# Nanobody designs against the addiction module toxin RelE

Target, RelE from Verrucomicrobiota: MRLLLSRKISRKEFGRILPADDLAVLQRTARVVLATPIAGSGLPKGTRLLKAYGTSRSGPKRVIYLLAVAENDLFLLFYRDKNDPLGANATMKNPAFRTQLHRYLDLLQQDIQANAVDPIPLA

Starting nanobody, numbered sequentially along the chain: DVQLVESGGGLVQAGGSLGLSCAASGTDISEGVVGWYRQAPGKQREMVATSVTKRFLSYADSAKGRFTISRDNAKNTVYLQMNSLKPEDTAVYYCNYRVSSYTGVTSDYWGQGTQVTVSS

All structures and binding outcomes here are a model's in silico predictions, not measurements.

## Design 1: Ser101Tyr + Thr103Arg

In the binder's CDR3, Ser101 only grazes target Ile120, and Thr103 is similarly peripheral to target Leu23. The pair is computed to be neutral, so the starting design remains the parent sequence. Tyr101 packs against target Pro121, while Arg103 still hardly reaches Leu23. Binder Ser100 loses its packing on target Ile120 and binder Tyr102 its backbone hydrogen bond to target Gln27, which may cancel the gain.

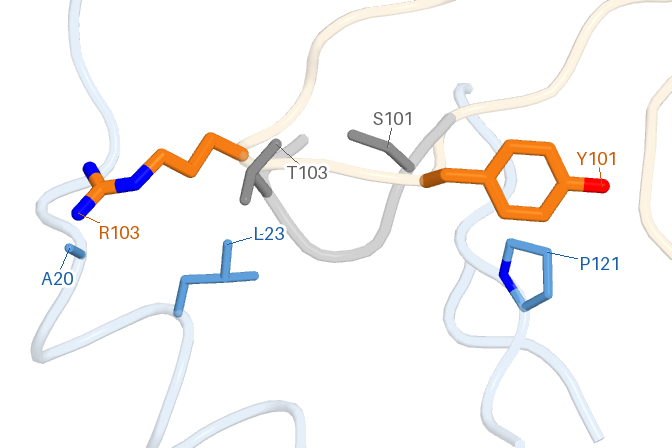
Ser101Tyr + Thr103Arg near Ala20, Leu23 and Pro121, with old side chains gray, new ones orange and target residues blue. Here and below, any dashes link polar atoms that lie close in one sampled model; the text follows the consensus of the predictions, so the two can differ.

## Design 2: Ser58Thr

Ser58 in CDR2 rests against Ile112 and Gln113 on a target helix and hydrogen-bonds to the Gln113 backbone. The substitution underperforms in silico and is dropped. The model cannot place this variant reliably. Threonine keeps the hydroxyl but adds a methyl branch, so the likely problem is limited room against the helix.

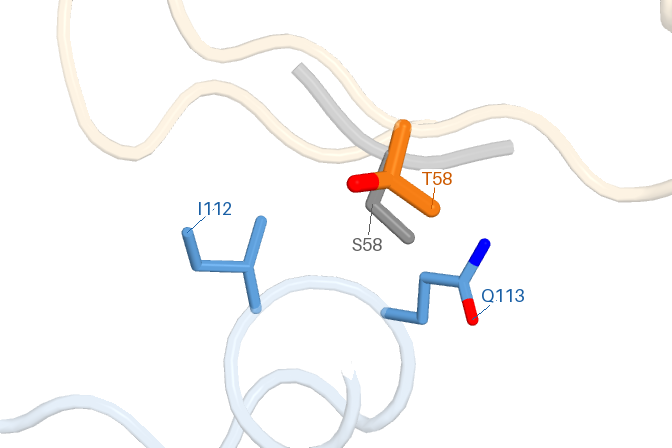
Ser58Thr beside target Ile112 and Gln113.

## Design 3: Ser58Thr + Ser101Asp

Threonine again replaces the serine lying against target Ile112 and Gln113, while aspartate replaces the CDR3 serine that skims target Ile120. This combination is computed to be strongly unfavorable and is set aside. Its placement is uncertain. The drop exceeds that of Ser58Thr alone, suggesting an added cost from Asp101, perhaps because it brings a charge near a nonpolar stretch of the target.

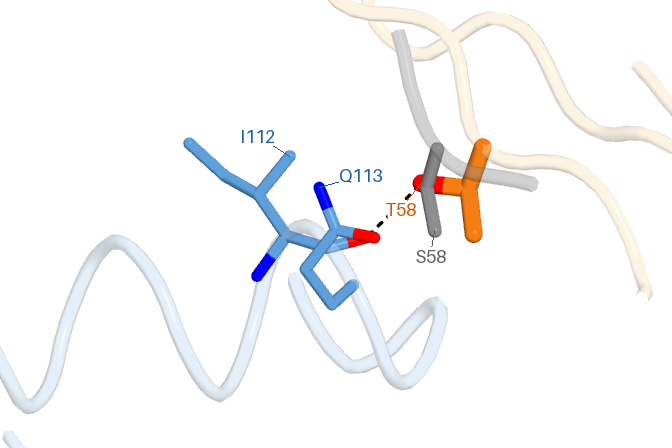
The Ser58Thr substitution of this pair, with target Ile112 and Gln113.

## Design 4: Phe56Ile

The ring of Phe56 in CDR2 lies against target Thr47, Phe75 and Ile112. With isoleucine here, the design outperforms the parent sequence in silico and takes its place.

Ile56 gives up Thr47 but keeps the hydrophobic contacts with Phe75 and Ile112. Nearby, binder Thr53 gains a hydrogen bond to target Glu71 and binder Ser58 gains one to target Gln113, although binder Val52 no longer packs on target Val117. The smaller side chain may let CDR2 settle into a better position for its polar contacts while still covering the hydrophobic patch.

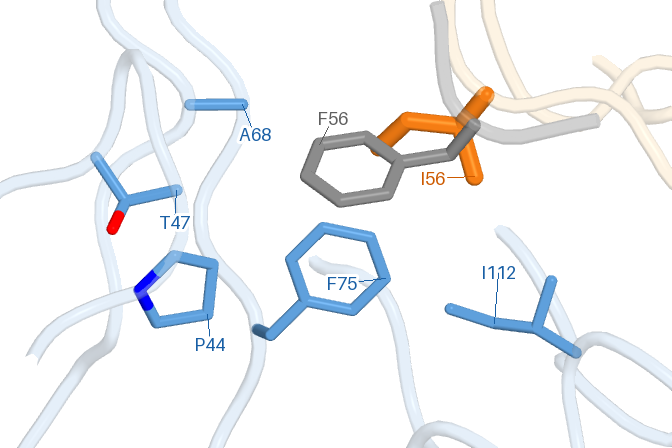
Phe56Ile among target Pro44, Thr47, Ala68, Phe75 and Ile112.

## Design 5: Thr50Asp + Tyr102Ser

Thr50 in CDR2 packs against Asn115 in a target loop. Tyr102 in CDR3 leans on target Gln27 and hydrogen-bonds to it through the main chain. Together the substitutions are computed to be unfavorable, and neither is kept.

Asp50 still touches Asn115, and Ser102 retains the backbone bond without the packing. Binder Lys54 and Arg55 pick up contacts with target Glu71 and Ala70, respectively, while binder Ser58 loses its bond to the target Gln113 backbone. Partly burying a charge at 50 or shrinking the side chain at 102 could be responsible, but the effects cannot be separated.

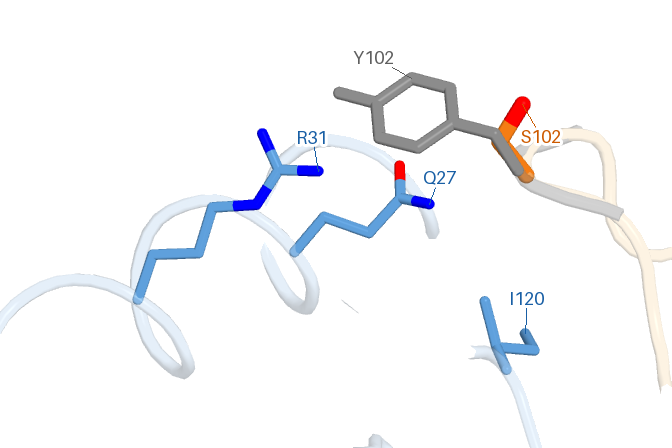
Tyr102Ser with target Gln27, Arg31 and Ile120.

## Design 6: Gly104Arg

Gly104 in CDR3 makes only glancing contact with target Leu23 and Ile120. In silico, the arginine variant underperforms, leaving the parent sequence unchanged. Arg104 reaches target Leu5, Leu18 and Ile120, and binder Ser58 again loses its bond to the target Gln113 backbone. The extra packing may not repay the cost of placing a charge among hydrophobic residues or losing glycine's flexibility.

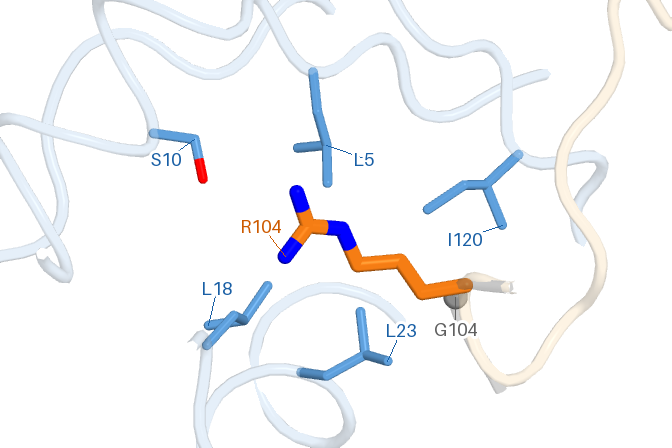
Gly104Arg among target Leu5, Ser10, Leu18, Leu23 and Ile120.

## Design 7: Thr53Asp

Thr53 in CDR2 both packs against and hydrogen-bonds to target Glu71. Aspartate is computed to be highly unfavorable and is not adopted. No dependable binding geometry emerges, but the chemistry suggests a cause: a hydroxyl that can donate a hydrogen bond to Glu71 becomes a carboxylate that would repel it.

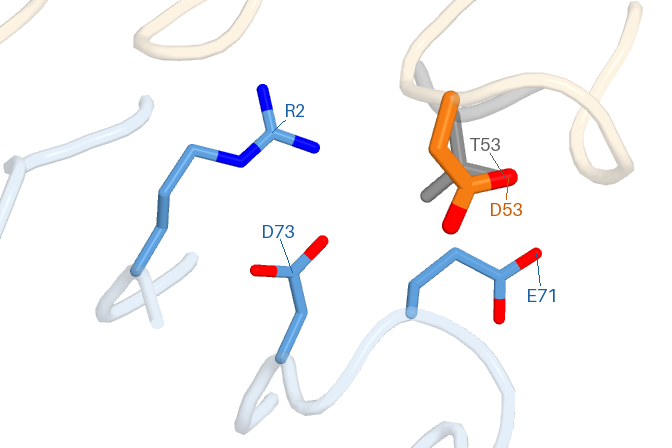
Thr53Asp overlaid on the parent complex, near target Arg2, Glu71 and Asp73.

## Design 8: Ser100Ile

Ser100 in CDR3 runs alongside a target strand, hydrogen-bonding to the Pro119 backbone through both its main chain and its hydroxyl, and packing on Ile120. The design underperforms by a wide margin in silico, so serine stays. The variant's position on the target is unresolved. Isoleucine removes the hydroxyl, and its bulk probably hinders the close approach that backbone pairing requires.

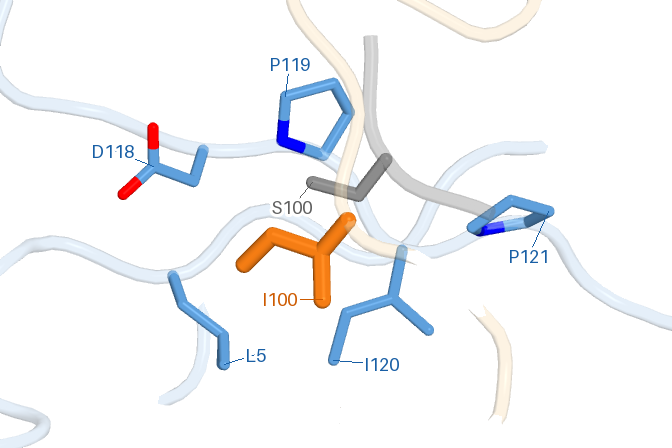
Ser100Ile beside target Leu5 and the strand from Asp118 to Pro121.

## Design 9: Glu31Asp + Ser58Arg

Glu31 in CDR1 packs against target Pro121, while Ser58 contacts target Ile112 and hydrogen-bonds to Gln113. The computed effect is strongly unfavorable, and both substitutions are discarded. The complex is too uncertain to show new contacts. Arginine may crowd a site where even threonine is disfavored, though the shorter reach of Asp31 could also contribute.

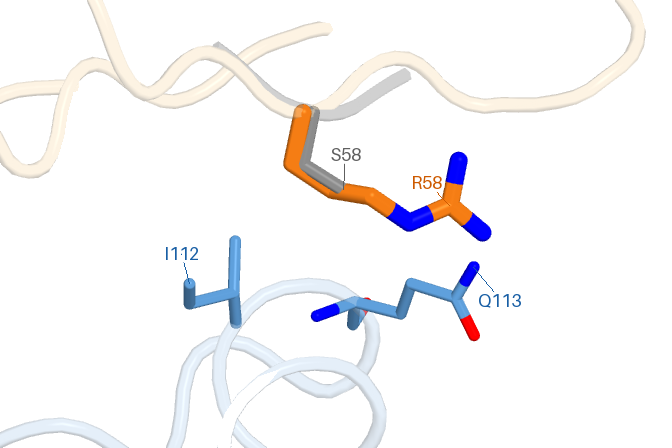
Ser58Arg beside target Ile112 and Gln113.

## Design 10: Asn96Ile

Asn96, at the base of CDR3, just brushes target Asn115. In silico the design is about level with the parent sequence, which is retained. Ile96 is equally marginal to the interface. Binder Arg55 gains packing on target Ala70 and Glu71, as does binder Arg98 on target Asp118, while binder Glu31 and Val99 lose contact with target Pro121. These shifts appear to balance out.

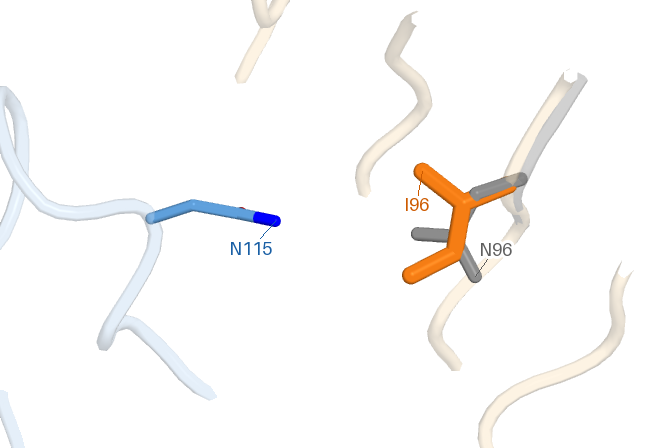
Asn96Ile near target Asn115.

## Design 11: Ser58Glu + Tyr102Asp

Acidic residues replace Ser58, which sits against target Ile112 and Gln113, and Tyr102, which packs on and bonds to target Gln27. The pair underperforms severely in silico and is not carried forward. The model settles on no reliable arrangement. Glu58 fits the pattern of larger residues faring poorly at that position, but Asp102, which trades a ring for a short charged group, may share the blame.

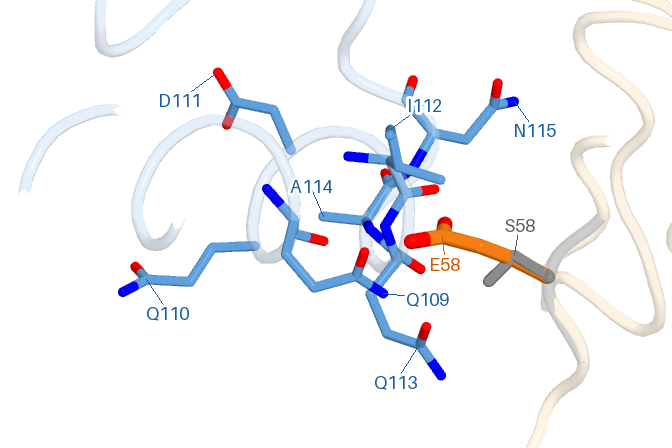
Ser58Glu overlaid on the parent complex, beside target Gln109 through Asn115.

## Design 12: Arg98Tyr

Arg98 in CDR3 forms a salt bridge with target Asp118, packs on and hydrogen-bonds to Asn115, and bonds to the backbones of Asn115 and Val117. It also lies near the like charge of target Arg7. Tyrosine is computed to be very unfavorable, and arginine remains. The variant cannot be positioned with confidence. A neutral ring cannot reproduce the guanidinium group's polar network, which seems to matter more than any repulsion from Arg7.

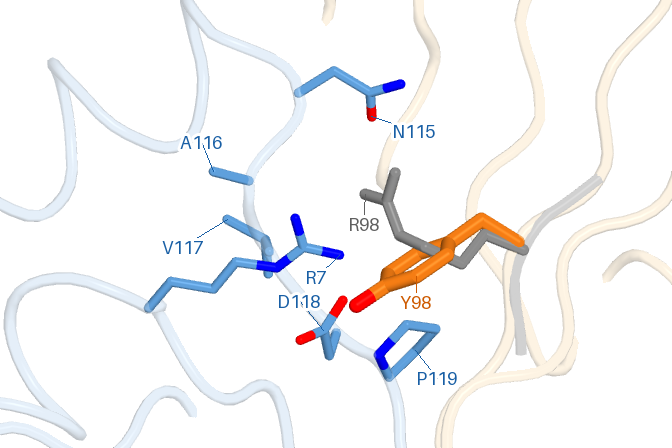
Arg98Tyr overlaid on the parent complex, with target Arg7 and Asn115 through Pro119.

## Design 13: Glu31Leu + Arg98Gln

Leucine replaces the CDR1 glutamate resting on target Pro121, and glutamine replaces the arginine that engages target Asn115, Val117 and Asp118. In silico this design greatly underperforms the parent sequence and is abandoned. Its contacts cannot be assigned reliably. Glutamine can donate hydrogen bonds but, like tyrosine, cannot form the salt bridge. That makes position 98 the likelier cause, although Leu31 is not tested alone.

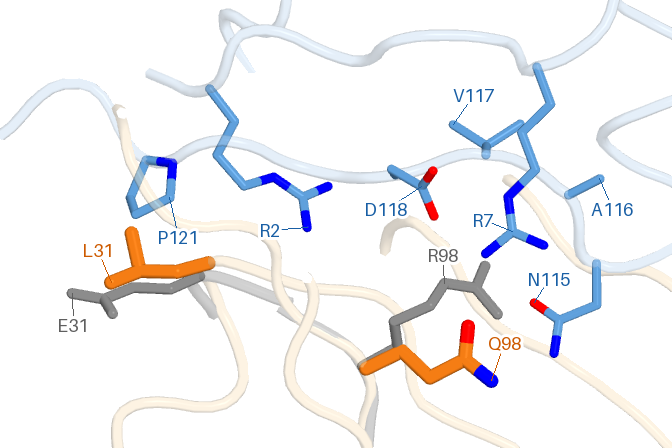
Glu31Leu + Arg98Gln overlaid on the parent complex, with target Arg2, Arg7, Asn115 through Asp118, and Pro121.

## Design 14: Lys54Gly + Tyr102Leu

Lys54 in CDR2 has no consistent contact with the target, whereas Tyr102 packs on target Gln27 and bonds to it through the backbone. The pair is computed to be strongly favorable, and this design becomes the parent sequence.

Gly54 likewise makes no stable contact, and Leu102 keeps only the backbone bond. Binder Arg55 loses a salt bridge to target Glu71, and binder Ser58 loses its bond to the target Gln113 backbone, so that loss alone is unlikely to explain designs 5 and 6. The contacts do not account for the gain. Glycine might ease the CDR2 turn, or leucine might suit CDR3 better, but neither can be credited separately.

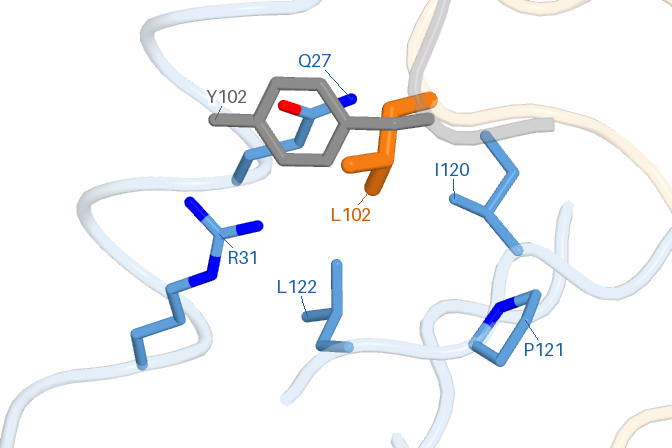
Tyr102Leu with target Gln27, Arg31, Ile120, Pro121 and Leu122.

## Design 15: Ser100Leu + Leu102Ile

Ser100 pairs its backbone with target Pro119 and packs on Ile120, while the Leu102 backbone bonds to target Gln27. The substitutions underperform sharply in silico, and the parent sequence stands. No trustworthy complex is predicted. As with Ser100Ile, a bulky residue probably obstructs the strand pairing, though the branching of Ile102 may add to the problem.

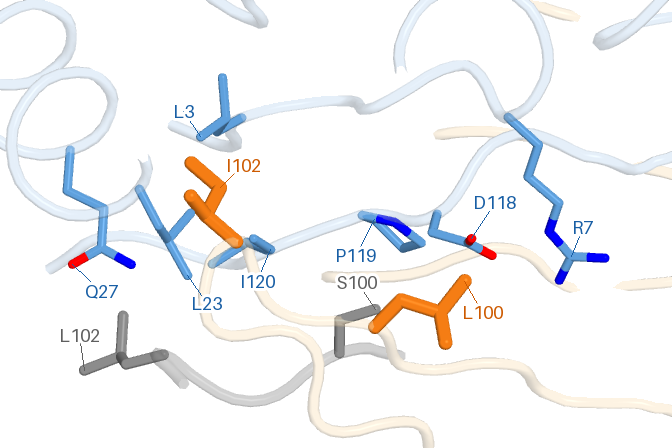
Ser100Leu + Leu102Ile overlaid on the parent complex, with target Leu3, Arg7, Leu23, Gln27 and Asp118 through Ile120.

## What the predictions favor against RelE

The best design is design 14, carrying Lys54Gly + Phe56Ile + Tyr102Leu. It far outperforms the starting nanobody in silico, and its interface is predicted with confidence.

Final sequence: DVQLVESGGGLVQAGGSLGLSCAASGTDISEGVVGWYRQAPGKQREMVATSVTGRILSYADSAKGRFTISRDNAKNTVYLQMNSLKPEDTAVYYCNYRVSSLTGVTSDYWGQGTQVTVSS

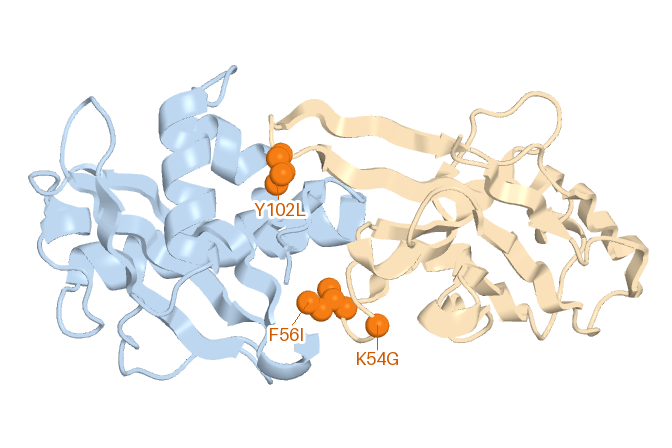
The final complex, with the target pale blue, the binder pale orange and side chains that differ from the start as orange spheres.

The modelled interface centers on the target segment from Ile112 to Pro121. The predictions favor arginine at binder position 98, to pair with Asp118 and bond to Asn115 and Val117, and small serines at 58 and 100, where the binder closely approaches Gln113 and Pro119. Binder Tyr37 and Thr50 also engage target Asn115, and the backbones of binder Gly32 and Val52 hold target Arg2, though none of these is tested alone.

In CDR2, the predictions favor isoleucine over phenylalanine at 56, against target Phe75 and Ile112, and a neutral hydrogen-bond donor such as threonine at 53, facing target Glu71. Binder Gly54 and Leu102 are supported as a pair, while the substitutions at 96, 101 and 103 bring no computed benefit.

The changes to avoid, by these predictions, are larger side chains at binder positions 58 and 100, loss of Arg98, an acid facing target Glu71, and arginine at binder position 104 among the target's leucines. Added contacts alone are a poor guide to which design the model prefers.